Biochemist: The target is the Toprim domain of recombination protein RecR from Gloeothece citriformis.

Target sequence: QTLCVVADSRDVIALEKTREYQGKYHVLGGVISPMDGIGPEQLNISPLVRRVSQHQIKEVILAISPSVEGETTTLYVGQLLKPFTKVTRIAFGLP

Starting nanobody, numbered sequentially along its chain: QVQLVETGGGLVQAGGSLRLSCAASGNIDDIGITGWFRQAPGKQRELVAAIRSGGGLRYADSVKGRFTISRDNTKGSVYLQMNSLKPEDTAVYYCAALAIEPGDKLRLYWGRGTQVTVSS

Predicted complex (target, then binder):
């Protein structure tokens, strides 16, 4: 049971087209962006933690674009989950 | 303010048993995942066992079959029963919890640790 975390529902479509991932997705609804006033509480990060806590999720794959805000979001989610579960990162943006 | 307090550490002979307890104090809305970690001198801290609020368990390979993590839902305490202890289990053991606080705020808490020493 593996969960692939993306910022936007359109990223699900892109990753499905690669046909390299067969698991389920979690859509955050954006990225942490202080300039836009978007903090972690406004994204689906708490729901992600609940989902990992309530289900048998053995691996969380972070597939967030490597913008400044995307890296911030990846680091934030990673620092919370890595101590307790396997967290890996997919090379987003490569065909 | 949330604090995690570990108890139950000490000196034990090889082959013996210890039970570690982790209690959370303070104002927590929900604890999603609790884990036990250990750090021996000169080594990196490693996960020993974790328990999720939905009941899922994870163990390090080196302790599987010897250690059991459990939760007392009445008290909210998390335990690590350590059986068949070996000298290589000697370490400071830490409790950590990923908590979901009011307002969907996520916090990772660490206890101060408790020493476990296994003599040969």
């Amino acid at each position: 049971q593996t969960l692939c975390v993306v910022a936007d529902s359109r990223d699900v479509i892109a990753l499905e087209k690669t046909r390299e991932y067969q698991g389920k997705y979690h859509v955050l609804g954006g990225v942490i962006s202080p300039m836009d006033g978007i903090g972690p509480e406004q994204l689906n990060i708490s729901p992600l933690v609940r989902r990992v806590s309530q289900h048998q999720i053995k691996e969380v794959i972070l597939a967030i674009s490597p913008s400044v805000e995307g890296e911030t979001t990846t680091l934030y989610v990673g620092q919370l989950l890595k101590p307790f579960t396997k967290v890996t990162r997919i090379a987003f943006g490569l065909p | 303010q949330v604090q995690l307090v570990e108890t139950g550490g000490g000196l034990v002979q090889a082959g013996g048993s210890l039970r570690l307890s982790c209690a959370a104090s303070g104002n927590i809305d929900d604890i999603g995942i609790t884990g036990w970690f250990r750090q021996a001198p000169g080594k990196q801290r490693e996960l020993v066992a974790a328990i999720r609020s939905g009941g899922g368990l994870r163990y390090a390979d080196s302790v599987k079959g010897r250690f059991t993590i459990s939760r007392d839902n009445t008290k909210g305490s998390v335990y690590l029963q350590m059986n068949s202890l070996k000298p290589e289990d000697t370490a400071v053991y830490y409790c950590a919890a990923l908590a979901i606080e009011p307002g969907d705020k996520l916090r990772l808490y660490w206890g101060r640790g408790t020493q476990v020493t296994v003599s040969s």

Structural biologist: All structures and effects here come from a prediction model, so real binding may differ.

Biochemist: What does the first step, Lys105→Arg in the binder's CDR3, do?

Structural biologist: It gives a better predicted binder, which becomes the current lead. Lysine only rests against the target's Glu41, whereas arginine forms a salt bridge with it. Both are positive, so arginine's longer reach and broad guanidinium group may make the difference.

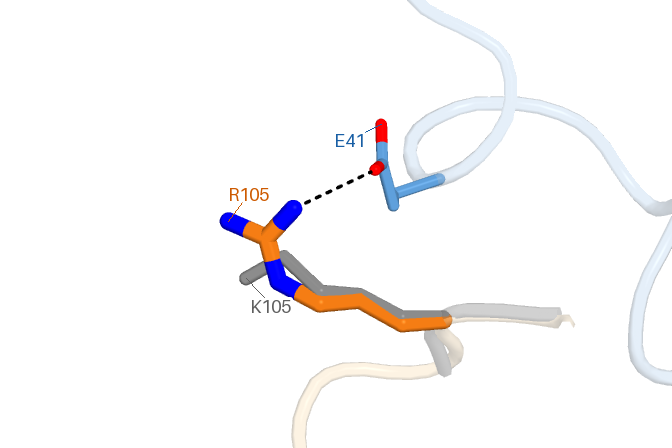
Lys105→Arg beside target Glu41, with the old side chain gray, the new one orange and target residues blue. These views use one predicted model apiece and draw its polar contacts as dashes; the text follows the consensus of the predictions, so the two can differ.

Biochemist: And Leu106→Arg, next door?

Structural biologist: Predicted affinity decreases sharply, so leucine stays. It sits against the target's Ile45, Ser46, Val49 and Leu80, a mostly hydrophobic patch where burying a charge would probably be costly. The arginine variant cannot be placed reliably, so its contacts are unknown.

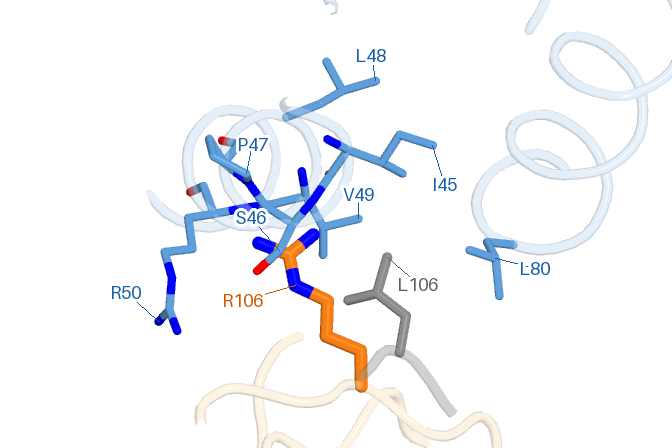
Leu106→Arg overlaid on the earlier design's pose, near target Ile45, Ser46, Val49 and Leu80.

Biochemist: What about Gly32→Gln in CDR1?

Structural biologist: The modelled interface improves, and the swap is kept. Glycine offers only a backbone hydrogen bond to the target's Ser53. Glutamine retains it, adds another to that serine, and lies against target Val49, Arg50 and Ser53. It seems to cover helix surface that glycine leaves bare.

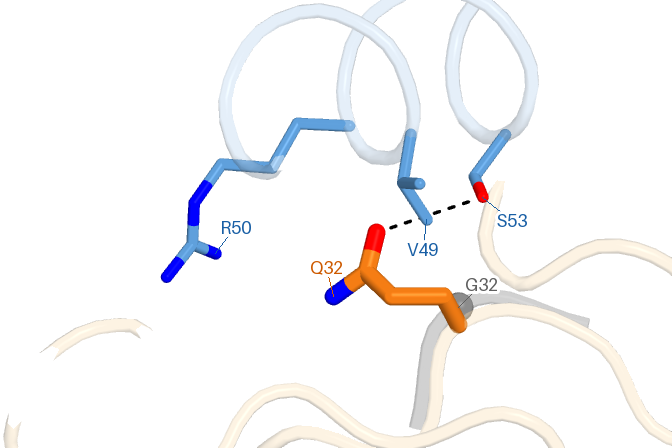
Gly32→Gln with target Val49, Arg50 and Ser53.

Biochemist: How does Gly54→Leu in CDR2 fare?

Structural biologist: It is predicted to bind far more weakly and is dropped. Leucine touches the target's Gln54, but glycine's backbone-to-backbone hydrogen bond with target Ser53 disappears. The binder's own Ser53 also switches its hydrogen bond from target Gln54 to target Ser53. Glycine probably permits a close backbone approach that leucine disturbs.

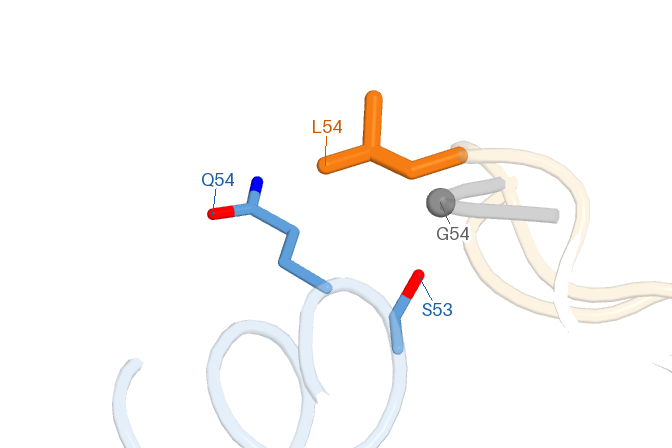
Gly54→Leu with target Ser53 and Gln54.

Biochemist: And Gly56→Ser, in the same loop?

Structural biologist: Predicted binding is about the same, so the current lead stands. Glycine has no consistent partner here, and serine only grazes the target's His55 and Gln56, which suggests a position on the rim of the interface.

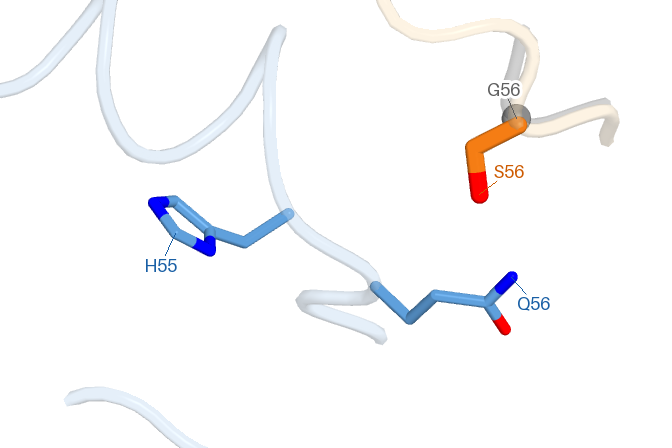
Gly56→Ser near target His55 and Gln56.

Biochemist: What comes of Ala50→Thr, also in CDR2?

Structural biologist: The model sees little difference, and alanine remains. Threonine settles against the target's Phe84, which alanine hardly reaches, but the binder's Arg58 loses a hydrogen bond to the backbone of target Thr85. The two changes may offset each other.

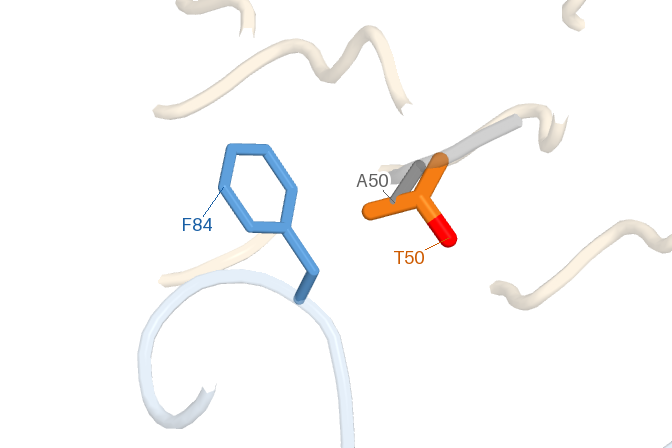
Ala50→Thr beside target Phe84.

Biochemist: Back in CDR3, what does Leu108→Ile do?

Structural biologist: Predicted affinity increases, and isoleucine joins the current lead. Leucine contacts the target's Phe84, while isoleucine reaches both Phe84 and Leu80. The two side chains are the same size, so branching closer to the backbone apparently suits this hydrophobic surface.

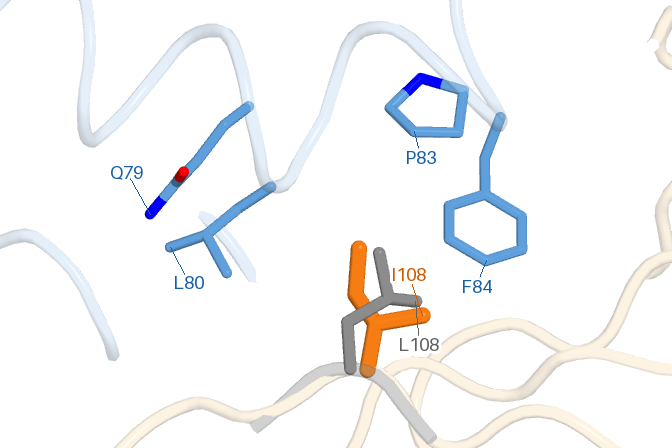
Leu108→Ile with target Gln79, Leu80, Pro83 and Phe84.

Biochemist: And Ile108→Ser at that same position?

Structural biologist: That makes a much poorer predicted binder, so isoleucine stays. Serine loses the target's Phe84 and only brushes Leu80, probably being too small and polar to cover them. Elsewhere, the binder's Leu47 leaves Phe84, and its Arg52 and Arg58 each lose a hydrogen bond to the target backbone.

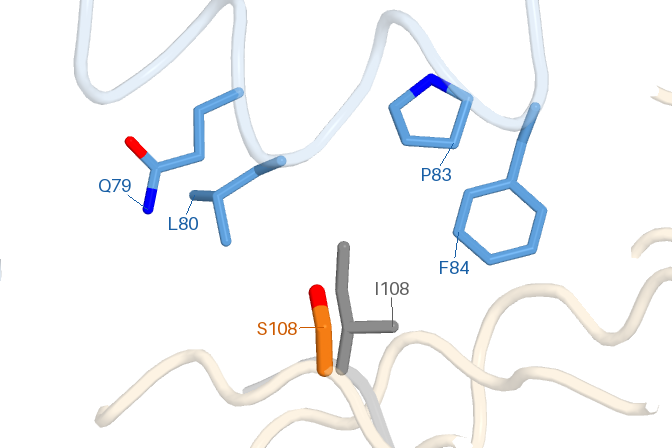
Ile108→Ser with target Gln79, Leu80, Pro83 and Phe84.

Biochemist: The next step is Asp30→Glu in CDR1. What happens?

Structural biologist: Predicted affinity holds roughly level, and the swap is not kept. Aspartate forms a salt bridge with the target's Arg50, while the longer glutamate finds no lasting partner. That bridge appears dispensable, perhaps because water competes well for such charges.

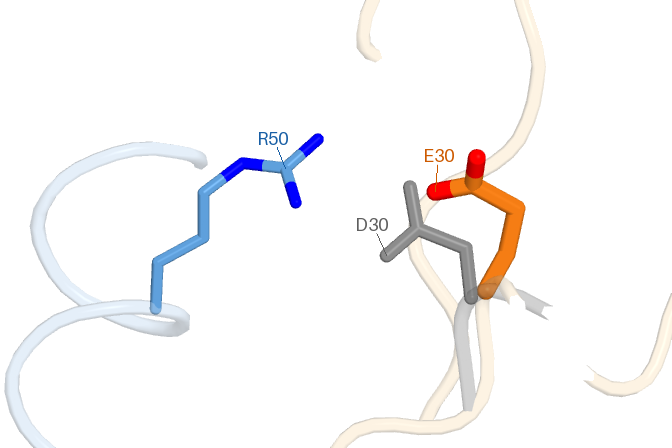
Asp30→Glu near target Arg50.

Biochemist: What about Gln32→Lys?

Structural biologist: By the model it is about as likely to bind, so glutamine remains. Lysine keeps the contact with target Val49 but gives up Arg50 and Ser53, while the binder's salt bridge to Arg50 passes from Asp30 to Asp104. Having a side chain that reaches Val49 may matter more than glutamine's particular hydrogen bond.

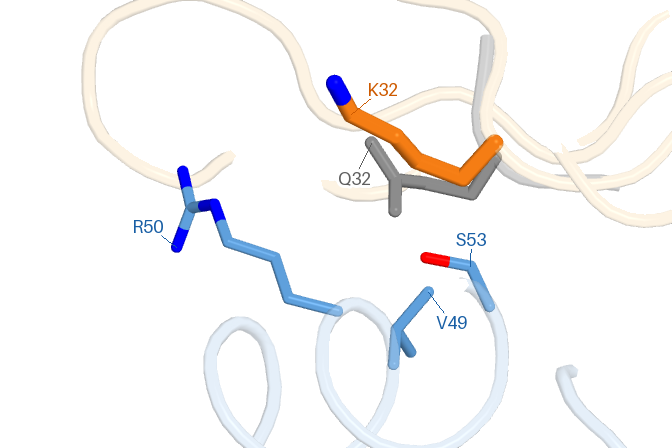
Gln32→Lys with target Val49, Arg50 and Ser53.

Biochemist: How does Leu106→Trp in CDR3 turn out?

Structural biologist: It is far less likely to bind, by the model, and is discarded. No dependable arrangement of the complex emerges. Tryptophan is hydrophobic, but its rigid double ring is presumably too bulky for leucine's place among the target's Ile45, Ser46, Val49 and Leu80.

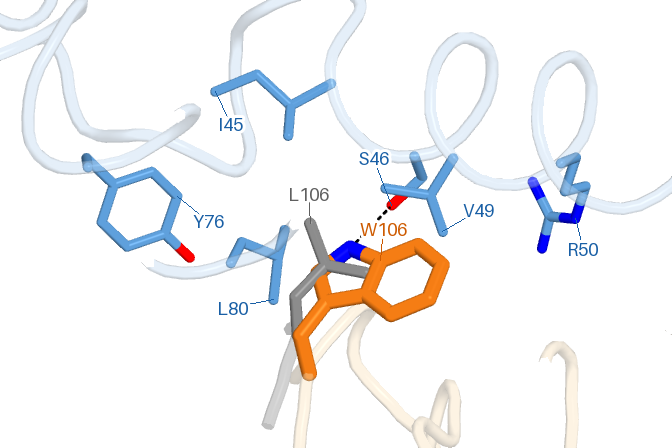
Leu106→Trp with target Ile45, Ser46, Val49, Arg50, Tyr76 and Leu80.

Biochemist: And Arg52→Thr in CDR2?

Structural biologist: Predicted binding hardly changes, and arginine stays. It hydrogen-bonds to the target's Thr85 and to the backbone of Val52, His55 and Ile57. Threonine instead sits against target Ser53 and bonds to its backbone. The contacts don't explain why losing arginine's network costs so little.

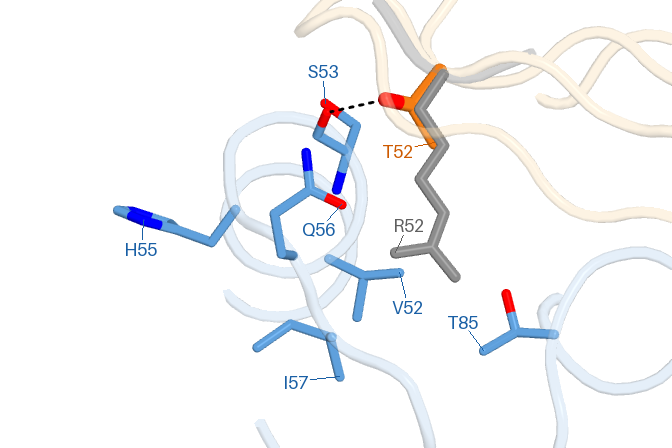
Arg52→Thr with target Val52, Ser53, His55, Ile57 and Thr85.

Biochemist: What does Ile33→Leu in CDR1 do?

Structural biologist: The modelled interface deteriorates severely, so isoleucine is retained. Leucine still touches the target's Phe84 and adds Ser53, but binder Asp30 loses its salt bridge and Gln32 its packing against target Arg50 and Ser53. Altered branching may shift the loop, though Asp30→Glu loses the same contacts harmlessly, so they don't account for the drop.

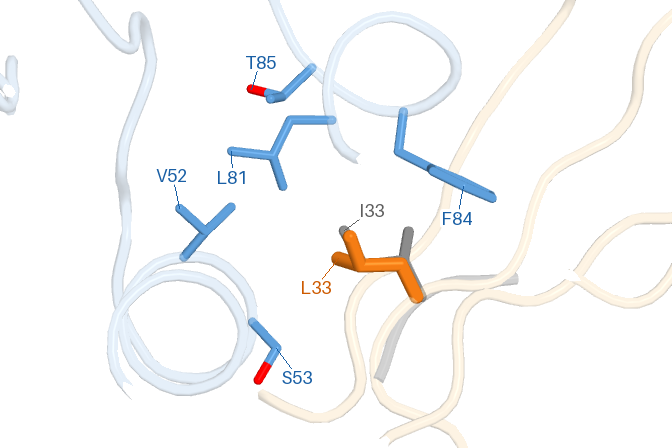
Ile33→Leu with target Val52, Ser53, Leu81, Phe84 and Thr85.

Biochemist: What about Leu106→Ile in CDR3?

Structural biologist: It is a comparable predicted binder, leaving the current lead unchanged. Isoleucine holds the target's Ile45, Ser46 and Leu80 but lets go of Val49, which the binder's Ile100 picks up. The patch seems to accept another aliphatic shape.

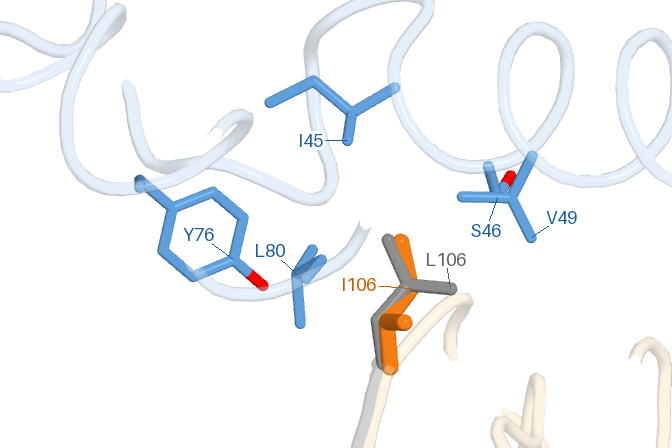
Leu106→Ile with target Ile45, Ser46, Val49, Tyr76 and Leu80.

Biochemist: And Leu106→Val?

Structural biologist: Expected affinity is much the same, and leucine again stays. The shorter valine keeps the target's Ser46, Val49 and Leu80 but misses Ile45. Taken together, the swaps here suggest a need for a modestly sized aliphatic side chain, with some freedom in its shape.

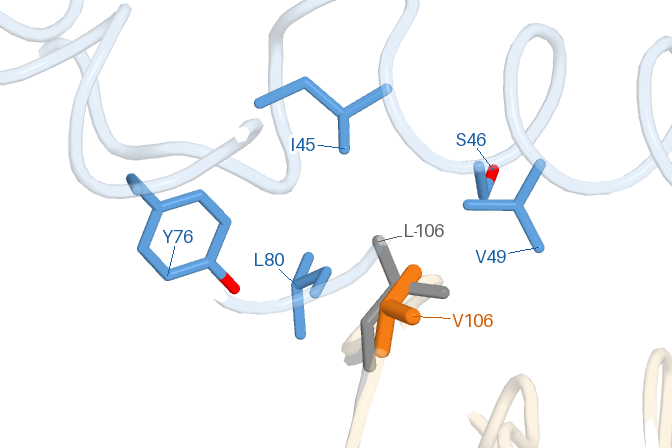
Leu106→Val with target Ile45, Ser46, Val49, Tyr76 and Leu80.

Biochemist: How does Ile100→Val, in the same loop, compare?

Structural biologist: It is predicted to bind about as tightly and is not carried forward. Isoleucine lies against the target's Ser46 and Arg50, valine against Val49 and Arg50. The binder's Asp30 and Gln32 lose their hold on Arg50, again with little apparent cost.

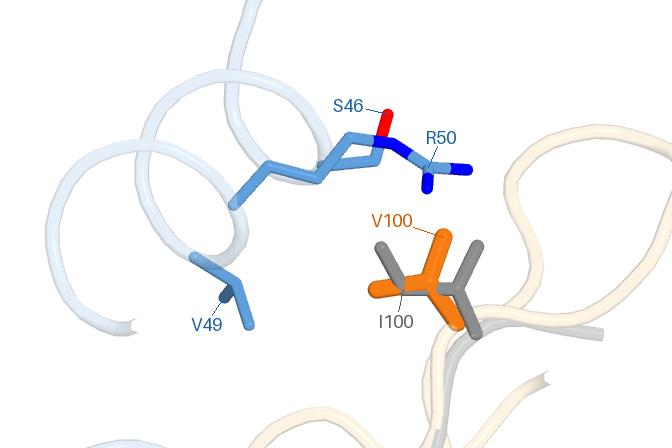
Ile100→Val with target Ser46, Val49 and Arg50.

Biochemist: What happens with Asp104→Arg, also in CDR3?

Structural biologist: Modelled binding is essentially unchanged, so aspartate remains. It only rests on the target's Ser46. Arginine hydrogen-bonds to that serine and to the backbone of target Glu41 and Leu43, and touches Glu41 and Pro47. Binder Arg58 meanwhile loses its bond to the backbone of target Phe84. That loss, or the cost of ordering a flexible side chain, may cancel the gains.

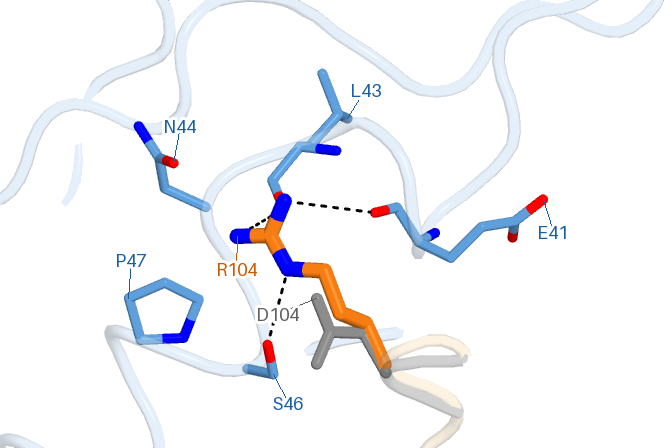
Asp104→Arg with target Glu41, Leu43, Ser46 and Pro47.

Biochemist: And Ile33→Tyr in CDR1?

Structural biologist: This is a poorer predicted binder, and it is set aside. Tyrosine reaches the target's Pro83 as well as Phe84, but the binder's framework Phe37 loses both. Although binder Gln32, Leu47 and Ala50 gain contacts there, the larger ring seems to rearrange the packing unfavorably.

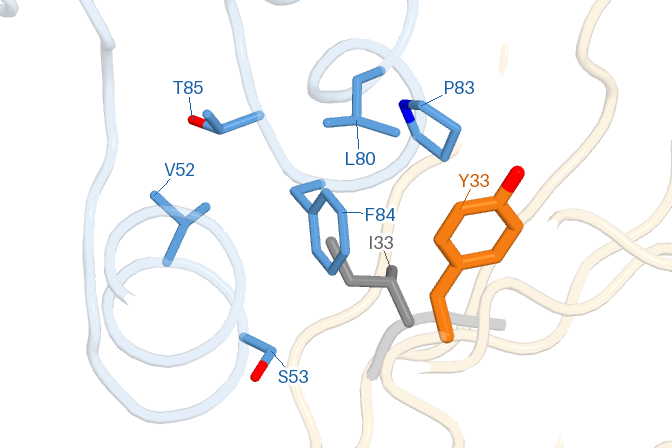
Ile33→Tyr with target Val52, Ser53, Leu80, Pro83, Phe84 and Thr85.

Biochemist: Which design comes out best overall?

Structural biologist: The one carrying Lys105→Arg, Gly32→Gln and Leu108→Ile. It is a far better predicted binder than the start, and its interface is modelled with confidence.

Final sequence: QVQLVETGGGLVQAGGSLRLSCAASGNIDDIQITGWFRQAPGKQRELVAAIRSGGGLRYADSVKGRFTISRDNTKGSVYLQMNSLKPEDTAVYYCAALAIEPGDRLRIYWGRGTQVTVSS

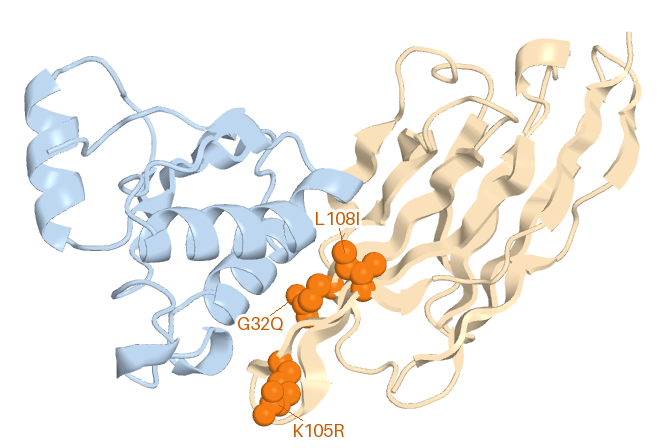
The whole final complex, with the target pale blue, the binder pale orange and side chains that differ from the start as orange spheres.

Biochemist: So what does this target want from a binder?

Structural biologist: The predictions favor well-fitted hydrophobic cover over the target's Ile45, Val49, Leu80, Pro83 and Phe84, supplied by the binder's Ile33, Phe37, Leu47, Ala96, Leu98, Leu106 and Ile108. Of the residues tried, isoleucine does best at 33 and 108, while 106 accepts leucine, isoleucine or valine.

Around that core, they favor glycine at binder position 54, where the backbone bonds to target Ser53, and a long side chain such as glutamine or lysine at 32. Arginine is preferred to lysine at 105, though its salt bridge to target Glu41 is not among the final design's contacts. Binder positions 30, 50, 52, 56, 100 and 104 tolerate the swaps tried without benefit, even when contacts are added.

The predictions disfavor arginine or tryptophan at 106, serine at 108, leucine at 54, and leucine or tyrosine at 33. Near the target's Phe84, even exchanging leucine and isoleucine changes predicted affinity, so shape appears to matter alongside hydrophobicity.